# A minibinder against the transcriptional repressor NicR

An isoleucine on a loop marks this site on NicR, an HTH-type transcriptional repressor from Hyphomicrobiales. With nonpolar side chains from a neighbouring helix, it forms a small hydrophobic patch bordered by charged residues.

Target sequence: MIAGGPDEPADERAVSVDAYRLDEQVGFLMRVASQRHTALFAARMIEGLTPPQFATLAKLREAGPCSQNRLGRLVYLDAATIKGVVDRLRARGFVLTADDPLDRRRRAVGLSDRGREVADAAVVIAREITEATLEPLNAEEREQIVKLLRKLG

Starting binder, 93 residues: SNNMTAKEILKELKKIKEELYEVKAEVKALNPDDQEEANAAITNIFVKAAKVEKNIAKGTAAGMKEAHKIYAEVKKASEKAVKKWRKKVKEAA

The binder covers the patch, around target Ile46 and Ile125, with its second helix, while its first helix meets target Ala43, Arg44 and Glu128. All structures and outcomes here are computed predictions, with no experimental check. Each mutant is made from and compared with the template, meaning the best design so far.

## 1. Phenylalanine in place of Tyr21, methionine in place of Val47

On the binder's first helix, Tyr21 rests against target Arg44 and hydrogen-bonds to target Glu128; on its second, Val47 lies against target Glu117. The mutant is far inferior by the score and has no reliable bound pose. Phenylalanine lacks the hydroxyl for that hydrogen bond and methionine is longer than valine, so either substitution could be responsible.

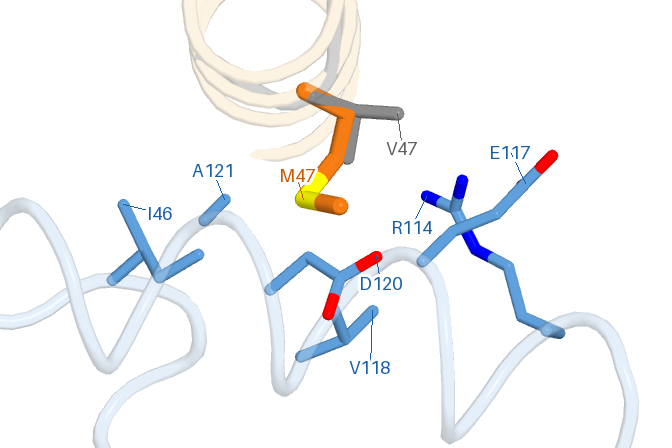
Methionine (orange) in place of binder Val47 (gray), overlaid on the template's pose, with target residues including Ile46, Glu117 and Ala121 in blue. These views use one predicted model apiece and draw its polar contacts as dashes; the description keeps to bonds found in a majority of the models.

## 2. Isoleucine in place of Phe46

Binder Phe46, on the second helix, sits against target Ile46 and Ile125. Isoleucine here is predicted to diminish binding, and the binder's placement becomes uncertain. Although hydrophobic, it probably cannot cover both target side chains as a broad ring does.

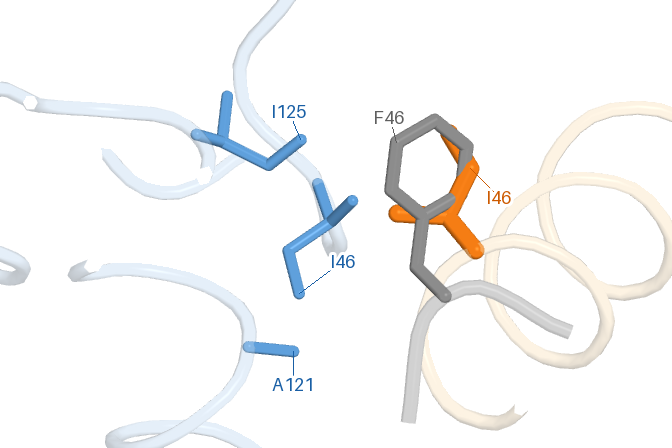
Isoleucine in place of binder Phe46, with target Ile46, Ala121 and Ile125.

## 3. Valine in place of Phe46

The same binder ring, which touches the two target isoleucines, now becomes valine. This is predicted to destabilize the complex severely. No dependable pose emerges, but valine is smaller than isoleucine and plausibly leaves even more of the patch uncovered.

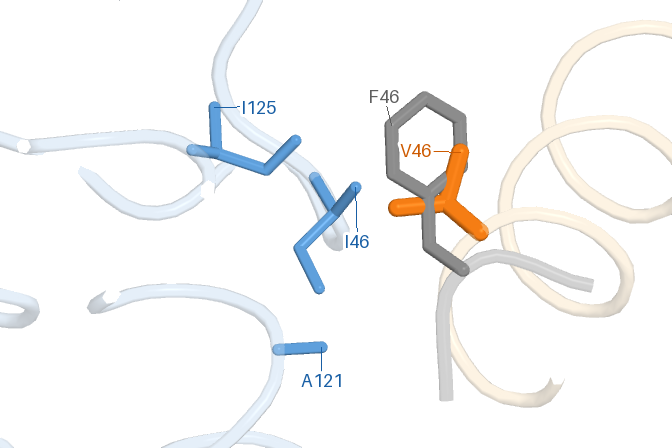
Valine in place of binder Phe46, beside target Ile46, Ala121 and Ile125.

## 4. Arginine in place of Lys17, glutamate in place of Lys24

Both lysines belong to the binder's first helix: Lys17 forms a salt bridge with target Glu128, and Lys24 hydrogen-bonds to the backbone of target Ala43. The pair is predicted to diminish binding greatly, and the new contacts are unresolved. Arginine keeps its position's charge, whereas glutamate reverses it and cannot donate a hydrogen bond. That makes position 24 the likelier cause, though the effects are not separated.

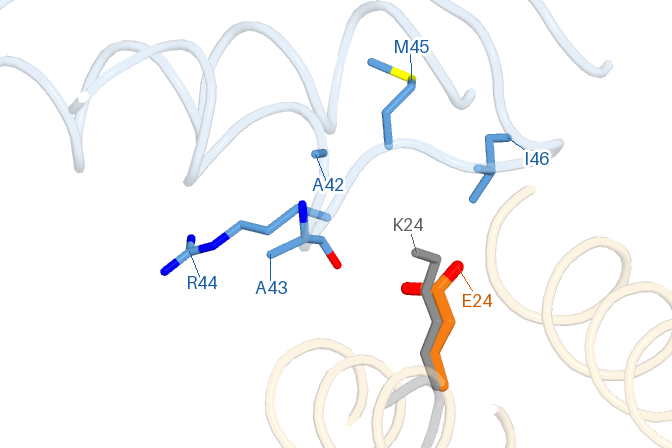
Glutamate in place of binder Lys24, overlaid on the template's pose near target Ala43, Arg44 and Met45.

## 5. Serine in place of Ala29, valine in place of Ala50

Binder Ala29, on the first helix, has no lasting contact with NicR, while Ala50 on the second meets target Ala121. By the score this mutant is inferior, and it cannot be placed with confidence. Valine may crowd the close fit between alanines, or serine may weaken the first helix.

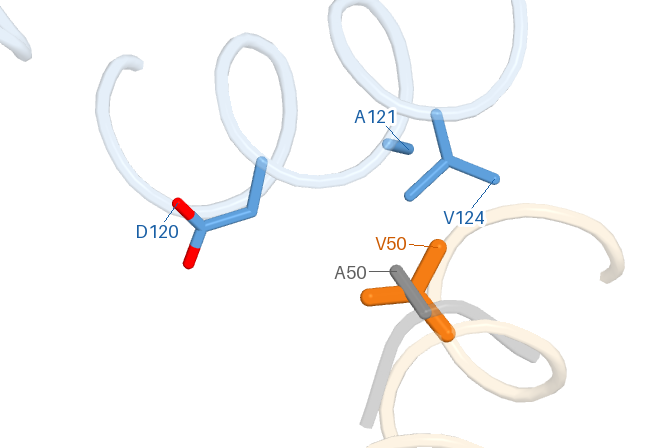
Valine in place of binder Ala50, with target Asp120, Ala121 and Val124.

## 6. Glutamate in place of Val47, tryptophan in place of Ala50

These two small binder residues touch target Glu117 and Ala121, respectively. Replacing both is predicted to destabilize the complex greatly, leaving no trustworthy pose. Repulsion from target Glu117 and the bulk of tryptophan in a tight space are both plausible causes.

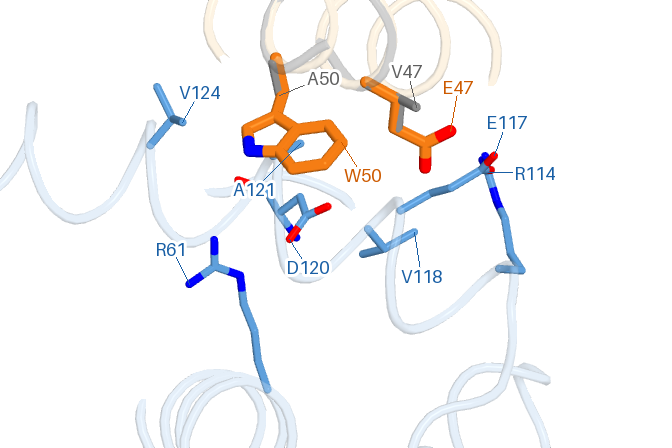
Glutamate and tryptophan in place of binder Val47 and Ala50, overlaid on the template's pose near target Glu117, Asp120 and Ala121.

## 7. Phenylalanine in place of Lys24

Binder Lys24, which reaches the backbone of target Ala43, now changes alone. The result is inferior by the score, with an uncertain binding position. A phenyl ring offers neither a positive charge nor a hydrogen-bond donor, which may explain the loss.

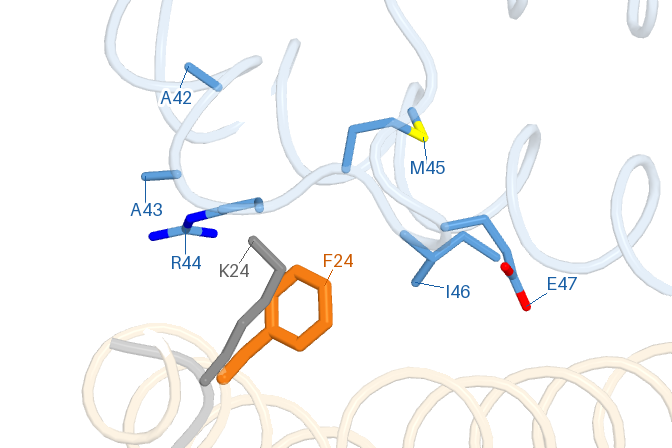
Phenylalanine in place of binder Lys24, with target Ala42 through Glu47.

## 8. Tyrosine in place of Phe46

This substitution adds a hydroxyl to the binder ring lying on target Ile46 and Ile125. It is predicted to diminish binding sharply. No clear pose shows why, but the hydroxyl may lack room or a polar partner. Together with mutants 2 and 3, this suggests that the patch selects for both shape and a nonpolar surface.

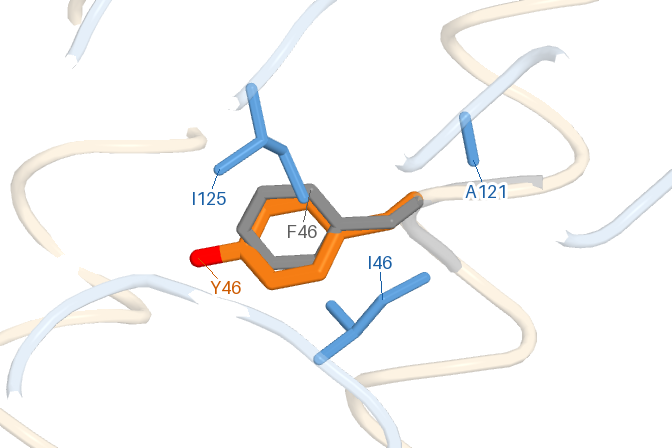
Tyrosine in place of binder Phe46, with target Ile46, Ala121 and Ile125.

## 9. Asparagine in place of Glu53

Binder Glu53, on the second helix, lies close to the like charge of target Glu128. The mutant is about level by the score, so the starting design remains the template. Asn53 only grazes target Val124; any relief from repulsion may be offset by how little contact it makes.

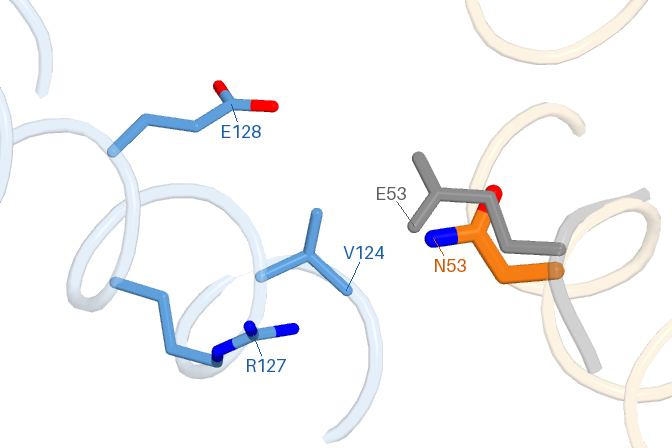
Asparagine in place of binder Glu53, with target Val124, Arg127 and Glu128.

## 10. Glutamate in place of Asn44

Binder Asn44, on the second helix, hydrogen-bonds to target Arg114. Glutamate is predicted to stabilize the complex, and this mutant becomes the template. Glu44 forms a salt bridge with the arginine, and the added charge attraction probably accounts for the gain. Elsewhere, binder Ala50 gains contact with target Asp120, and binder Lys24 trades its backbone hydrogen bond for packing against target Arg44.

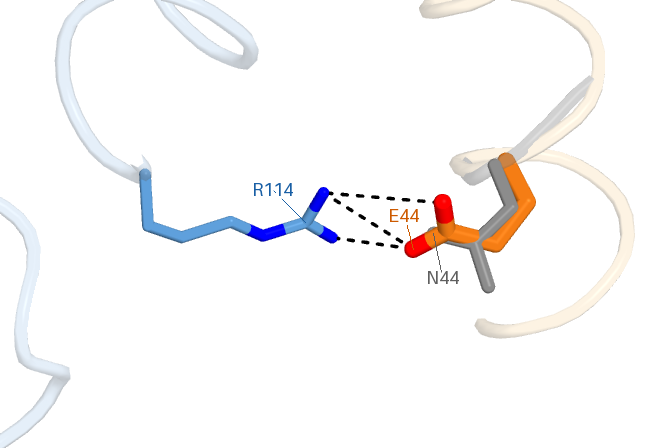
Glutamate in place of binder Asn44, with target Arg114.

## 11. Valine in place of Tyr21, histidine in place of Glu53

Binder Tyr21 still touches target Arg44 and hydrogen-bonds to target Glu128. In this template, binder Glu53 lies near that same glutamate, rests on target Val124 and forms a salt bridge with target Arg127. The double mutant scores as far inferior, without a settled pose. Valine lacks tyrosine's reach and hydroxyl, and histidine lacks the negative charge, so both may contribute.

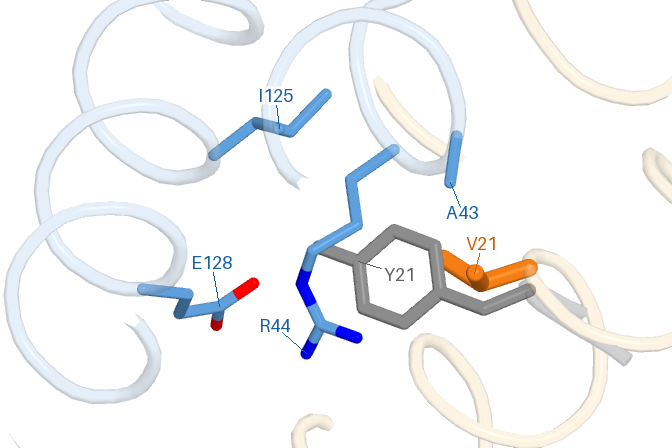
Valine in place of binder Tyr21, with target Arg44, Ile125 and Glu128.

## 12. Histidine in place of Lys17, proline in place of Asn31

Binder Lys17 lies against target Glu128 in a salt bridge, while Asn31, in a binder loop, makes no consistent target contact. Together the substitutions are predicted to boost binding greatly, and both join Glu44 in the template. His17 stays against target Glu128, now with a hydrogen bond, and binder Lys54 gains a salt bridge to target Asp120. The less flexible histidine may fit better, and proline may stiffen the loop, but neither can be credited alone.

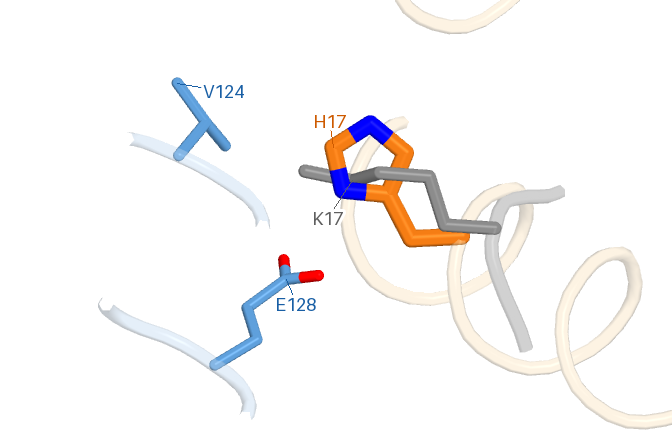
Histidine in place of binder Lys17, with target Val124 and Glu128.

## 13. Tryptophan in place of Val47

Binder Val47 still leans on target Glu117. Tryptophan is predicted to destabilize the complex severely, and no convincing pose remains. Its large ring system probably does not fit between the binder and target helices.

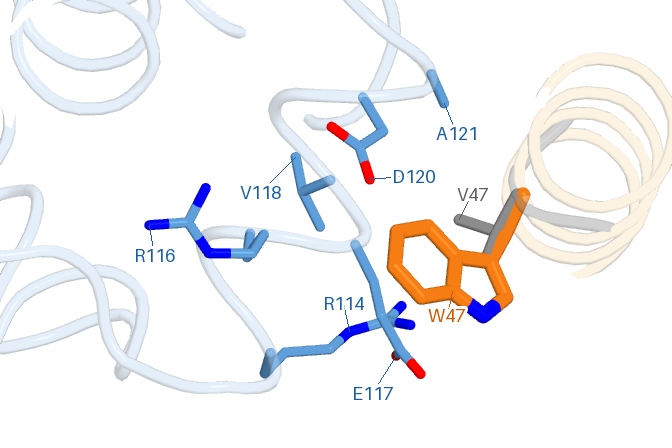
Tryptophan in place of binder Val47, overlaid on the template's pose near target Arg114, Glu117 and Val118.

## 14. Methionine in place of Lys24

In this template, binder Lys24 lies along target Arg44. The methionine mutant is far inferior by the score, and its contacts cannot be assigned. Packing alone does not explain this, since methionine has a similar shape. All three replacements at this position remove the amino group, hinting that its charge or hydrogen bonding matters.

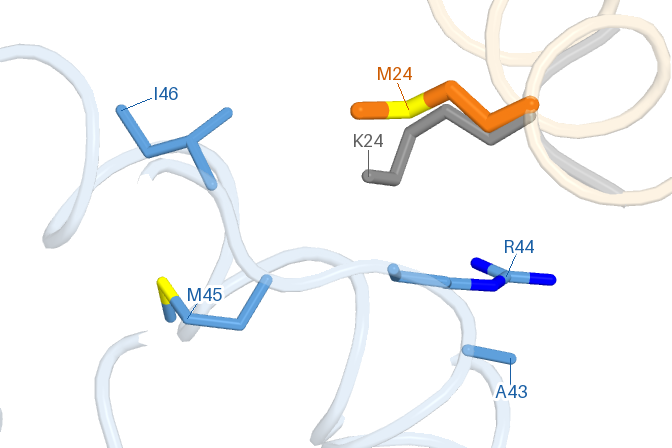
Methionine in place of binder Lys24, overlaid on the template's pose near target Ala43 and Arg44.

## 15. Glutamine in place of Glu18, lysine in place of Tyr21

Binder Glu18, on the first helix, forms a salt bridge with target Arg44. Binder Tyr21 touches target Arg44, Ile125 and Glu128, hydrogen-bonding to the last. These substitutions are predicted to diminish binding greatly, with no well-defined pose. Losing the salt bridge, losing the ring or bringing a positive charge near the arginine could each be costly.

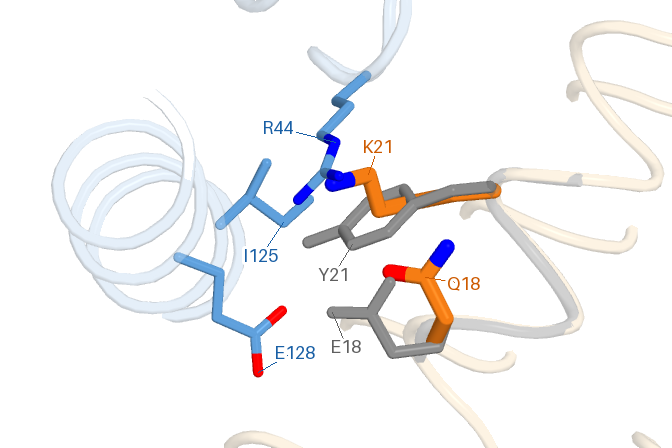
Glutamine and lysine in place of binder Glu18 and Tyr21, overlaid on the template's pose near target Arg44, Ile125 and Glu128.

## 16. Leucine in place of Val47

Leucine adds one carbon to the binder side chain resting on target Glu117. By the score the mutant is far inferior, and its position on NicR is unclear. Every replacement tried here is longer than valine and lacks its branch next to the backbone, which suggests a need for that compact shape.

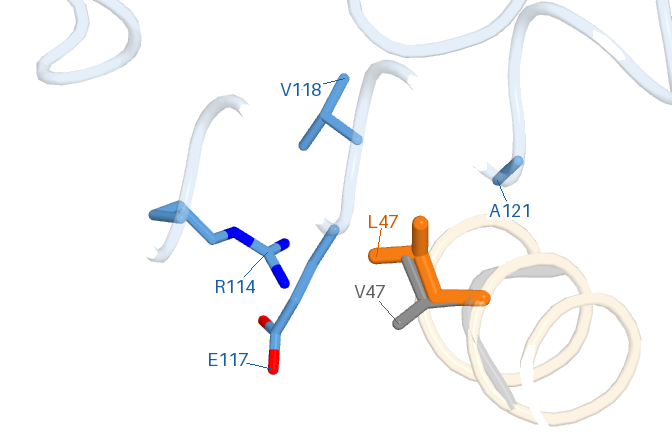
Leucine in place of binder Val47, overlaid on the template's pose near target Glu117, Val118 and Ala121.

## 17. Tyrosine in place of Thr43, aspartate in place of Glu44

On the binder's second helix, Thr43 touches and hydrogen-bonds to target Glu47, and Glu44 pairs with target Arg114. The combination is predicted to destabilize the complex greatly and yields no reliable geometry. Tyrosine may crowd the target loop, or the shorter aspartate may fail to reach the arginine.

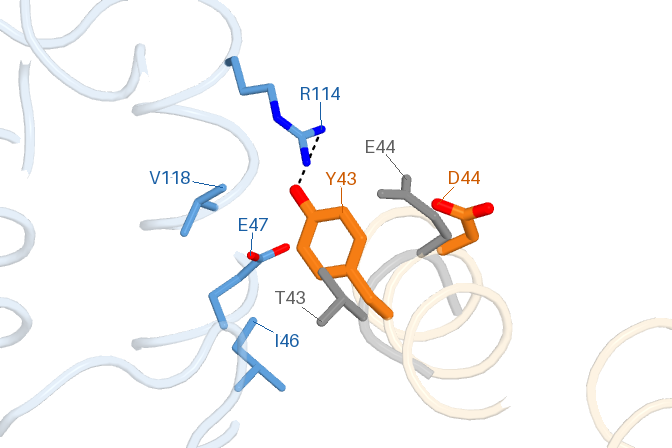
Tyrosine and aspartate in place of binder Thr43 and Glu44, with target Ile46, Glu47 and Arg114.

## The best design and what NicR wants

Mutant 12 is the best design, far superior to the start by the score and with a confidently predicted interface. It carries histidine in place of Lys17, proline in place of Asn31 and glutamate in place of Asn44.

Final sequence: SNNMTAKEILKELKKIHEELYEVKAEVKALPPDDQEEANAAITEIFVKAAKVEKNIAKGTAAGMKEAHKIYAEVKKASEKAVKKWRKKVKEAA

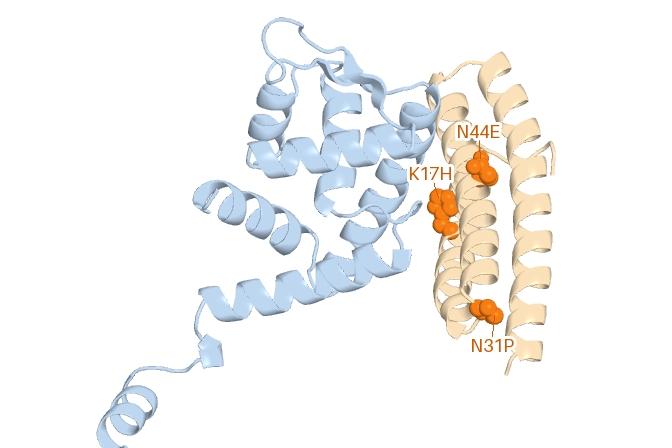
The whole final complex, with the target pale blue, the binder pale orange and side chains that differ from the start as orange spheres.

The predictions favor a closely fitted centre on the binder's second helix: phenylalanine at 46 over target Ile46 and Ile125, and valine at 47 against target Glu117. They also favor lysine at binder position 24, beside target Arg44. Binder Tyr21, Thr43 and Ala50 appear worth keeping, the first two for packing and hydrogen bonds and the last for its small size, although each is only changed in pairs.

Around this centre, the predictions favor complementary charges, most clearly binder Glu44 opposite target Arg114. Binder Glu18, Lys51, Glu53 and Lys54 pair with target Arg44, Glu117, Arg127 and Asp120, respectively, though position 53 tolerates asparagine in the starting design. Binder His17 and Pro31 are favored as a pair. The binder substitutions most clearly disfavored are smaller aliphatic residues or tyrosine at 46, larger side chains at 47, and nonpolar replacements at 24.